Nanobody variants against small ribosomal subunit protein uS7c

The target is small ribosomal subunit protein uS7c from Chlamydomonas reinhardtii.

Target sequence: MPRRPINKKRTLLPDPVYNSVSVHMLVNRVLKSGKKSVAYRIVYNALKEIGDVTQKNPVEVFEKALDNVTPRVEVKPRRRAGAIQMVPRVLRLGDRARANSLRWIMEACDKRSGQPMVTKLKSEILDAYKKTGFAIRKKEELHKIAIANAMYAKKPQVIINAINLLVD

Starting nanobody sequence: QVQLQESGGGLVQAGGSLRLSCAASGYTDGIEVMGWYRQAPGKEREFVAAISRGGRTGYADSVKGRFTISRDNAKNTVYLQMNSLKPEDTAVYYCAALSREGDRFTVYWGQGTQVTVSS

Co-folded model of the target and the binder:
Amino acid sequence: MPRRPINKKRTLLPDPVYNSVSVHMLVNRVLKSGKKSVAYRIVYNALKEIGDVTQKNPVEVFEKALDNVTPRVEVKPRRRAGAIQMVPRVLRLGDRARANSLRWIMEACDKRSGQPMVTKLKSEILDAYKKTGFAIRKKEELHKIAIANAMYAKKPQVIINAINLLVD
Amino acid sequence: QVQLQESGGGLVQAGGSLRLSCAASGYTDGIEVMGWYRQAPGKEREFVAAISRGGRTGYADSVKGRFTISRDNAKNTVYLQMNSLKPEDTAVYYCAALSREGDRFTVYWGQGTQVTVSS
Repeated sequence: MPRRPINKKRTLLPDPVYNSVSVHMLVNRVLKSGKKSVAYRIVYNALKEIGDVTQKNPVEVFEKALDNVTPRVEVKPRRRAGAIQMVPRVLRLGDRARANSLRWIMEACDKRSGQPMVTKLKSEILDAYKKTGFAIRKKEELHKIAIANAMYAKKPQVIINAINLLVD
Repeated sequence: QVQLQESGGGLVQAGGSLRLSCAASGYTDGIEVMGWYRQAPGKEREFVAAISRGGRTGYADSVKGRFTISRDNAKNTVYLQMNSLKPEDTAVYYCAALSREGDRFTVYWGQGTQVTVSS
């Protein structure tokens, strides 16, 4: 059986209601036991509640929340001079950056108890929209690590500038 | 308006030593990290060594065991002791500082000092 080329990045289709790839990515994170219709219902109900509370387009609220949580940098451990150095680099915007943001939102939901998933998701997205909450703190912790290790980067000014722009 | 004043560069024979110094002035909330980069002719600028205010250090692989970075926090001065120098160490050495300025950080650079290692 001939091997398929490994050079194509899979493009995730937008969700059918809001036409948003980010919404589809969230559905995939909520999905358990292959019950995608249940995951869609949870996500769409949370978005509806967000719209009701904010009186805004819920997908625009969700996209802004993701922007707020999305880090501009990553750190990679590298062995140098017999020690592990946490070397920062600018994170290209794309599916990997969004995946990090969604993971932190899902981690925040997992830490809540006594509530349905619809309620947890609404609360965490609204917190991120207001630049507060667990996912925002995870991004800020990552940026602090990157600042502390910026001098290990090839161009430390690029790292600092990326972080400073997000603060503004 | 942090200013970095480098000194200690020069010409040295292979196997020799040099000590670079860099003094920072004009800082407000302090200098969190100081370090050294170098740029050889026709090459990109590369990391050499850095030291935090707390004394945590990091080195490039190419200088492991030969270079030692140290810092005098009272003077905000960083030193680079370069031993067992090789012709490959020939470069312009730049001091760099990460300055805290309120809730922001800024990287400052020195003008550079030439280090030439003859074989």

All structures and binding outcomes here are computational estimates, and none has been measured.

1. Predicted affinity after G58M+L98K stands below that of the starting nanobody, which remains the baseline. The binder's G58, in CDR2, only grazes target Q85 and Y152, while L98, in CDR3, rests against target I147 and I160. Lysine brings a charge to those two hydrophobic side chains, a plausible cost, but the variant has no reliable pose and either change could be responsible.

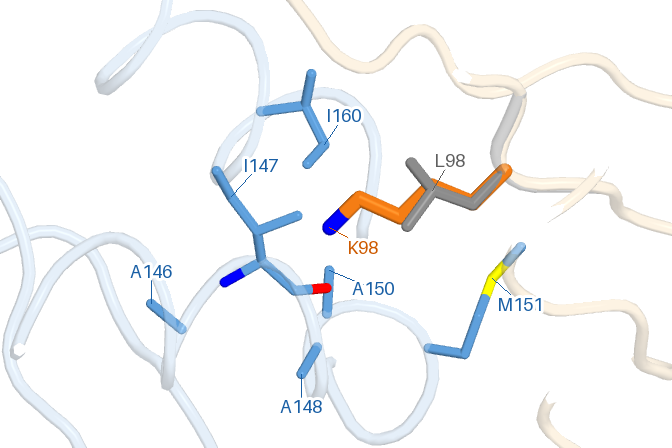
L98K is overlaid on the baseline pose near target I147, M151 and I160, with the old side chain gray, the new one orange and target residues blue. The close-ups each come from a single predicted structure, whose polar contacts are dashed; the text goes by what most predictions agree on, which may be fewer bonds.

2. With G58L+R104S, the nanobody is predicted to lose affinity. In the baseline, R104 in CDR3 lies against target N164 and forms a salt bridge with target D168. Serine is short and uncharged, so it cannot keep that bridge, and leucine may crowd position 58. With the new pose uncertain, both explanations are inferences.

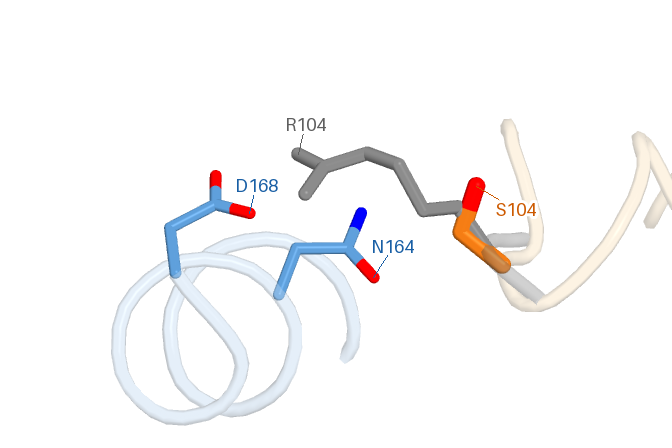
R104S is overlaid on the baseline pose beside target N164 and D168.

3. The computed effect of L98I+F105L on binding is about neutral, so the baseline is kept. Binder I98 still reaches target I160 but trades I147 for M151. L105, also in CDR3, preserves the phenylalanine's contacts with target I147 and I160 and its backbone hydrogen bond to N164. Elsewhere, binder V107 loses contact with target P156. This hydrophobic patch apparently accepts some reshaping and does not require an aromatic ring.

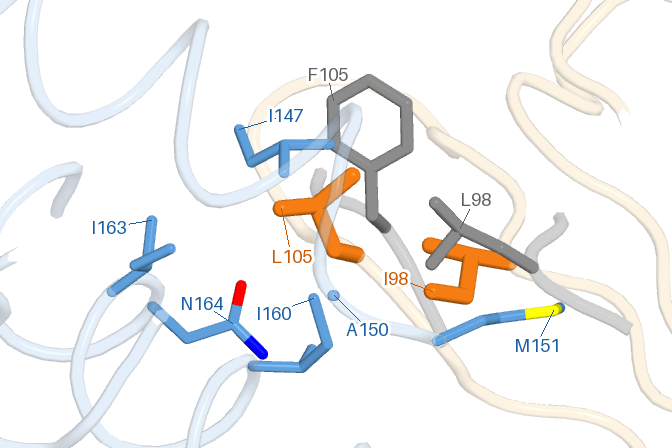
L98I+F105L is shown with target I147, M151, I160 and N164.

4. With A96K+F105V, predicted binding goes down. The binder's A96, in CDR3, sits against target M151, where a long, charged lysine probably fits poorly. Valine keeps position 105 hydrophobic but may be too short to cover target I147 and I160. No dependable pose emerges, and the two effects cannot be separated.

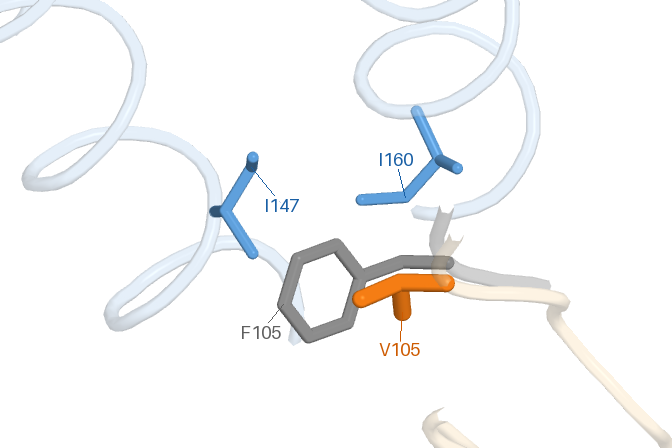
F105V is superimposed on the baseline pose with target I147 and I160.

5. Modelled affinity after L98Y+R104H falls below the baseline's. Tyrosine puts a larger, stiffer side chain where leucine meets target I147 and I160. Histidine, shorter than arginine and mostly neutral, is a poor substitute in the salt bridge to target D168. Either could matter, though the variant's own contacts are unresolved.

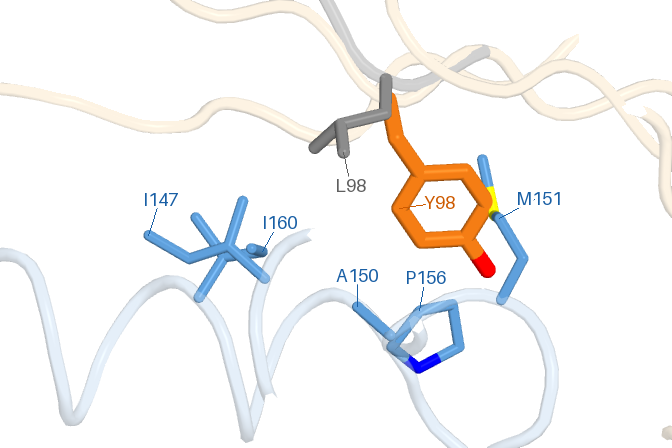
L98Y is placed on the baseline pose among target I147, M151, P156 and I160.

6. As a result of G58Y+F105G, predicted affinity is lost. Glycine at 105 removes the whole side chain that covers target I147 and I160, and it may loosen the backbone that hydrogen bonds to target N164. Position 58 gains a bulky ring at the same time, and the complex cannot be modelled with confidence.

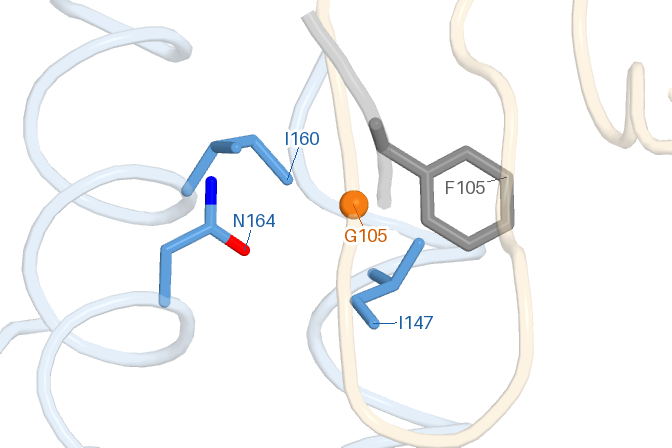
F105G is shown with target I147, I160 and N164.

7. The predicted effect of G58R on binding is unfavorable. Here the glycine is replaced on its own, and that is enough to leave no reliable pose. Its slight contact with target Q85 and Y152 hardly explains this. The site may lack room for a large side chain, or CDR2 may need a backbone shape that glycine adopts easily. The earlier pairs that replace G58 therefore say little about their other change.

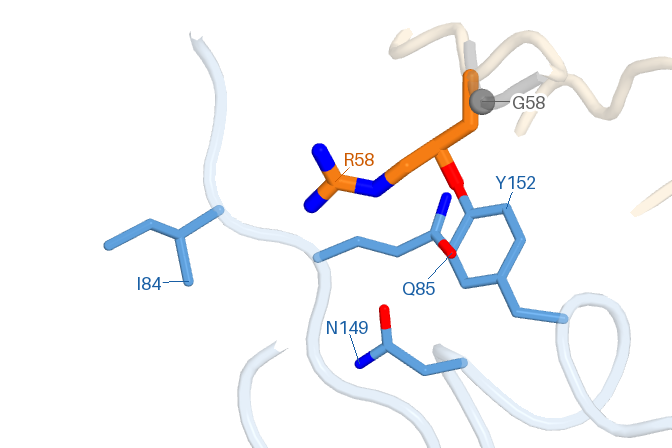
G58R is shown near target I84, Q85, N149 and Y152.

8. With G58Q+R104E, computed binding drops. Glutamine again adds bulk near target Q85 and Y152, while glutamate puts a negative charge where arginine pairs with target D168. Repulsion is possible, but the pose is uncertain and losing the glycine might suffice.

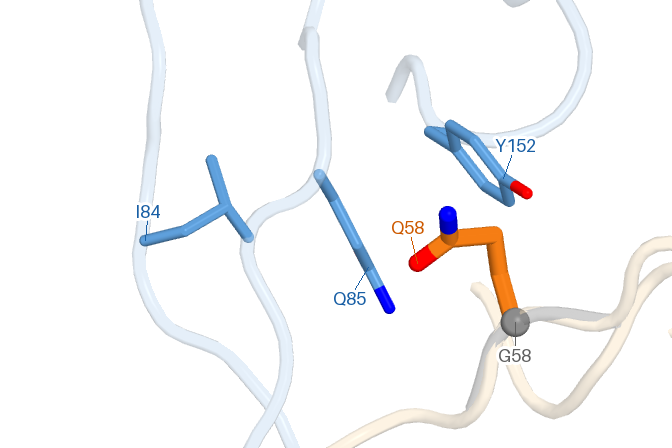
G58Q is overlaid on the baseline pose beside target I84, Q85 and Y152.

9. Expected affinity after F105E stands below that of the baseline. This single change swaps the ring lying on target I147 and I160 for a carboxylate, and no convincing pose results. The likely reason is that glutamate gives up hydrophobic contact and is costly to bury against two isoleucines.

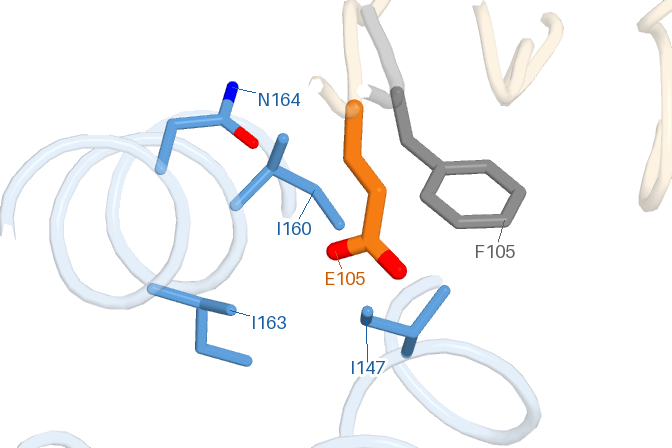
F105E is superimposed on the baseline pose with target I147, I160, I163 and N164.

10. T57I+F105K is predicted to cost affinity. The binder's T57, in CDR2, only brushes target Y152, whereas F105 sits directly on the target's isoleucine pair. Together with F105E, this suggests that neither charge suits position 105, although the pose is unresolved and T57I may contribute.

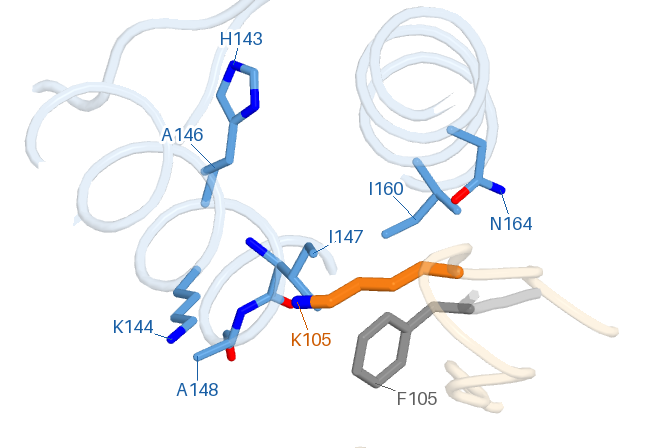
F105K is placed on the baseline pose near target K144, I147, I160 and N164.

11. The computed effect of D103R on binding is strongly favorable, and this variant becomes the baseline. The aspartate in CDR3 has no consistent target contact, while the arginine lies against target V167. Its hydrocarbon stretch offers a surface suited to valine, and removing a negative charge near target D168 may also relieve repulsion. The gain need not depend on the positive charge itself.

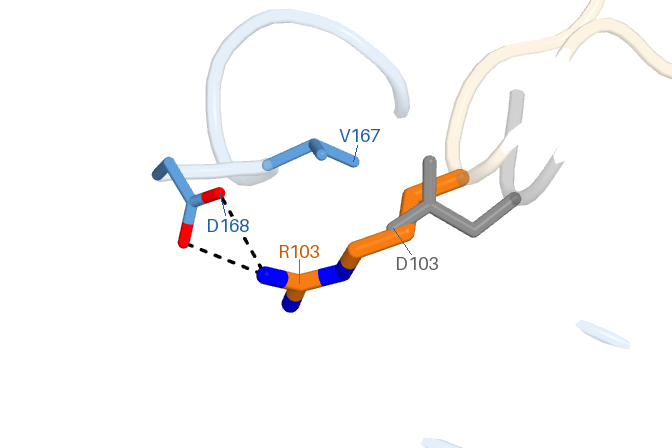
D103R is shown with target V167 and D168.

12. With V33A+R56L, predicted binding stays about where it is, and neither change is kept. Alanine at 33, in CDR1, retains little of valine's contact with target M151. In CDR2, R56 hydrogen bonds to target N149, Y152 and the backbone of A148, whereas leucine merely skims N149 and Y152. Binder A50 gains contact with target Y152, which may offset these losses.

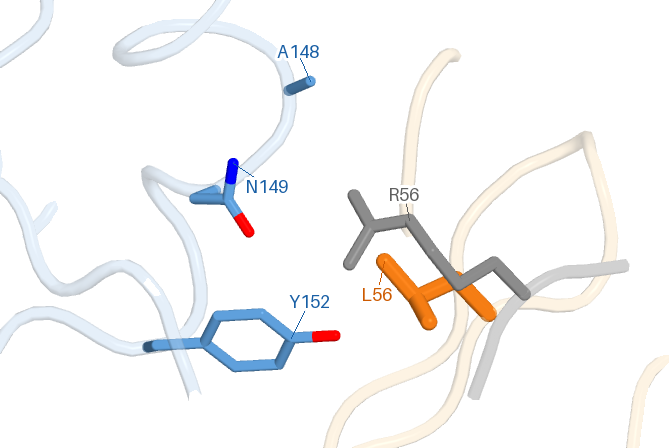
R56L is shown beside target A148, N149 and Y152.

13. Predicted affinity after S52K+R56S stands above the baseline's, so both changes are carried forward with D103R. In CDR2, S52 has no steady partner, but K52 hydrogen bonds to target N149. S56 gives up the arginine's bonds to target A148, N149 and Y152. Position 52 may be the better place from which to reach this helix with a long hydrogen bond donor, but neither change is tested alone.

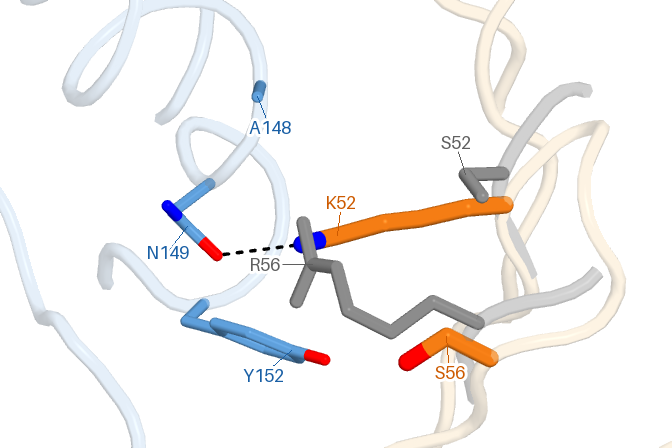
S52K+R56S is shown with target A148, N149 and Y152.

14. As a result of V33S+R103V, modelled affinity is gained, and the baseline takes both changes. V103 keeps the contact with target V167, consistent with that site needing nonpolar surface more than charge. S33 makes only glancing contact with target M151, while binder A50 now settles against both M151 and Y152. A smaller residue at 33 may let this face sit closer, since A50 also gains a contact in variant 12. That variant is about neutral, however, and the credit here belongs to the pair.

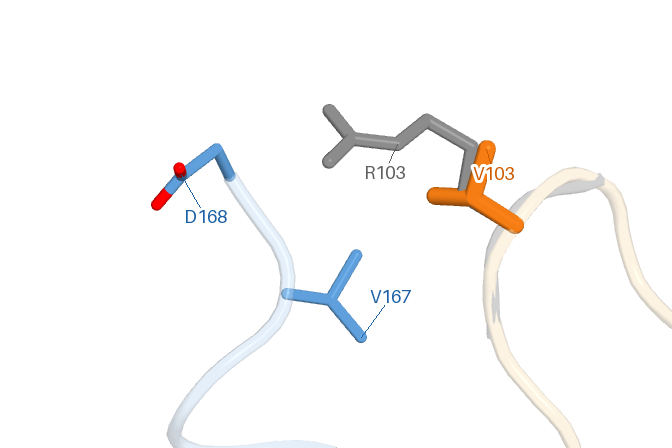
R103V is shown next to target V167 and D168.

15. The predicted effect of Y59N+R104L on binding is essentially nil, so the baseline stays. Binder position 59, in CDR2, hydrogen bonds to target Q85 through its backbone, which asparagine does too. In this baseline, R104 touches target N164 and bonds to its backbone, without the earlier D168 salt bridge. Leucine loses that hydrogen bond but contacts both N164 and V167, apparently an even trade.

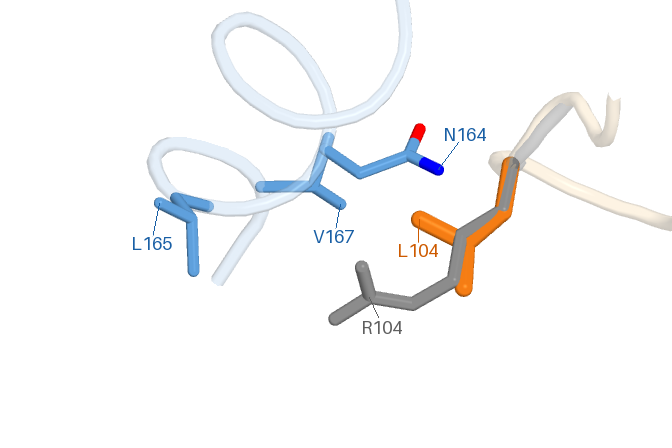
R104L is shown with target N164, L165 and V167.

The best design overall is variant 14, which carries V33S+S52K+R56S+D103V relative to the start. Its predicted binding is far better than the starting nanobody's, and its interface is modelled with moderate confidence.

Final sequence: QVQLQESGGGLVQAGGSLRLSCAASGYTDGIESMGWYRQAPGKEREFVAAIKRGGSTGYADSVKGRFTISRDNAKNTVYLQMNSLKPEDTAVYYCAALSREGVRFTVYWGQGTQVTVSS

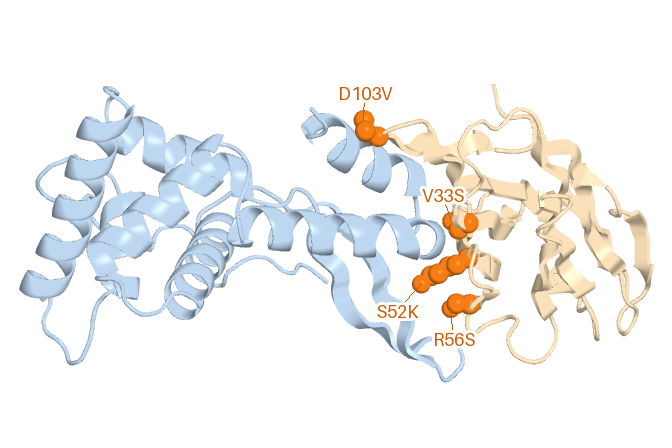
The final complex is shown with the target pale blue, the binder pale orange and the side chains of V33S+S52K+R56S+D103V as orange spheres.

The predictions favor a binder that covers the target's hydrophobic helical surface with nonpolar side chains. Binder L98 and F105 cover target I147 and I160, with isoleucine and leucine tolerated there as a pair. Binder Y37, F47, A50 and A96 surround target M151, and V107 and W109 meet target P156. Polar contacts complete the site, including binder E44 with target K154, D61 with the backbone of target A81, and the backbone of binder position 59 with target Q85.

At binder position 103, they favor a side chain that can rest on target V167, such as valine or arginine, over aspartate. They also favor K52 reaching target N149 in combination with serine at 56, and they accommodate a small residue at 33. The things to avoid are a large side chain in place of G58 and a charge at 105. Lysine at 96 or 98, tyrosine at 98 and a much smaller residue at 105 also look risky, though that evidence comes only from paired changes.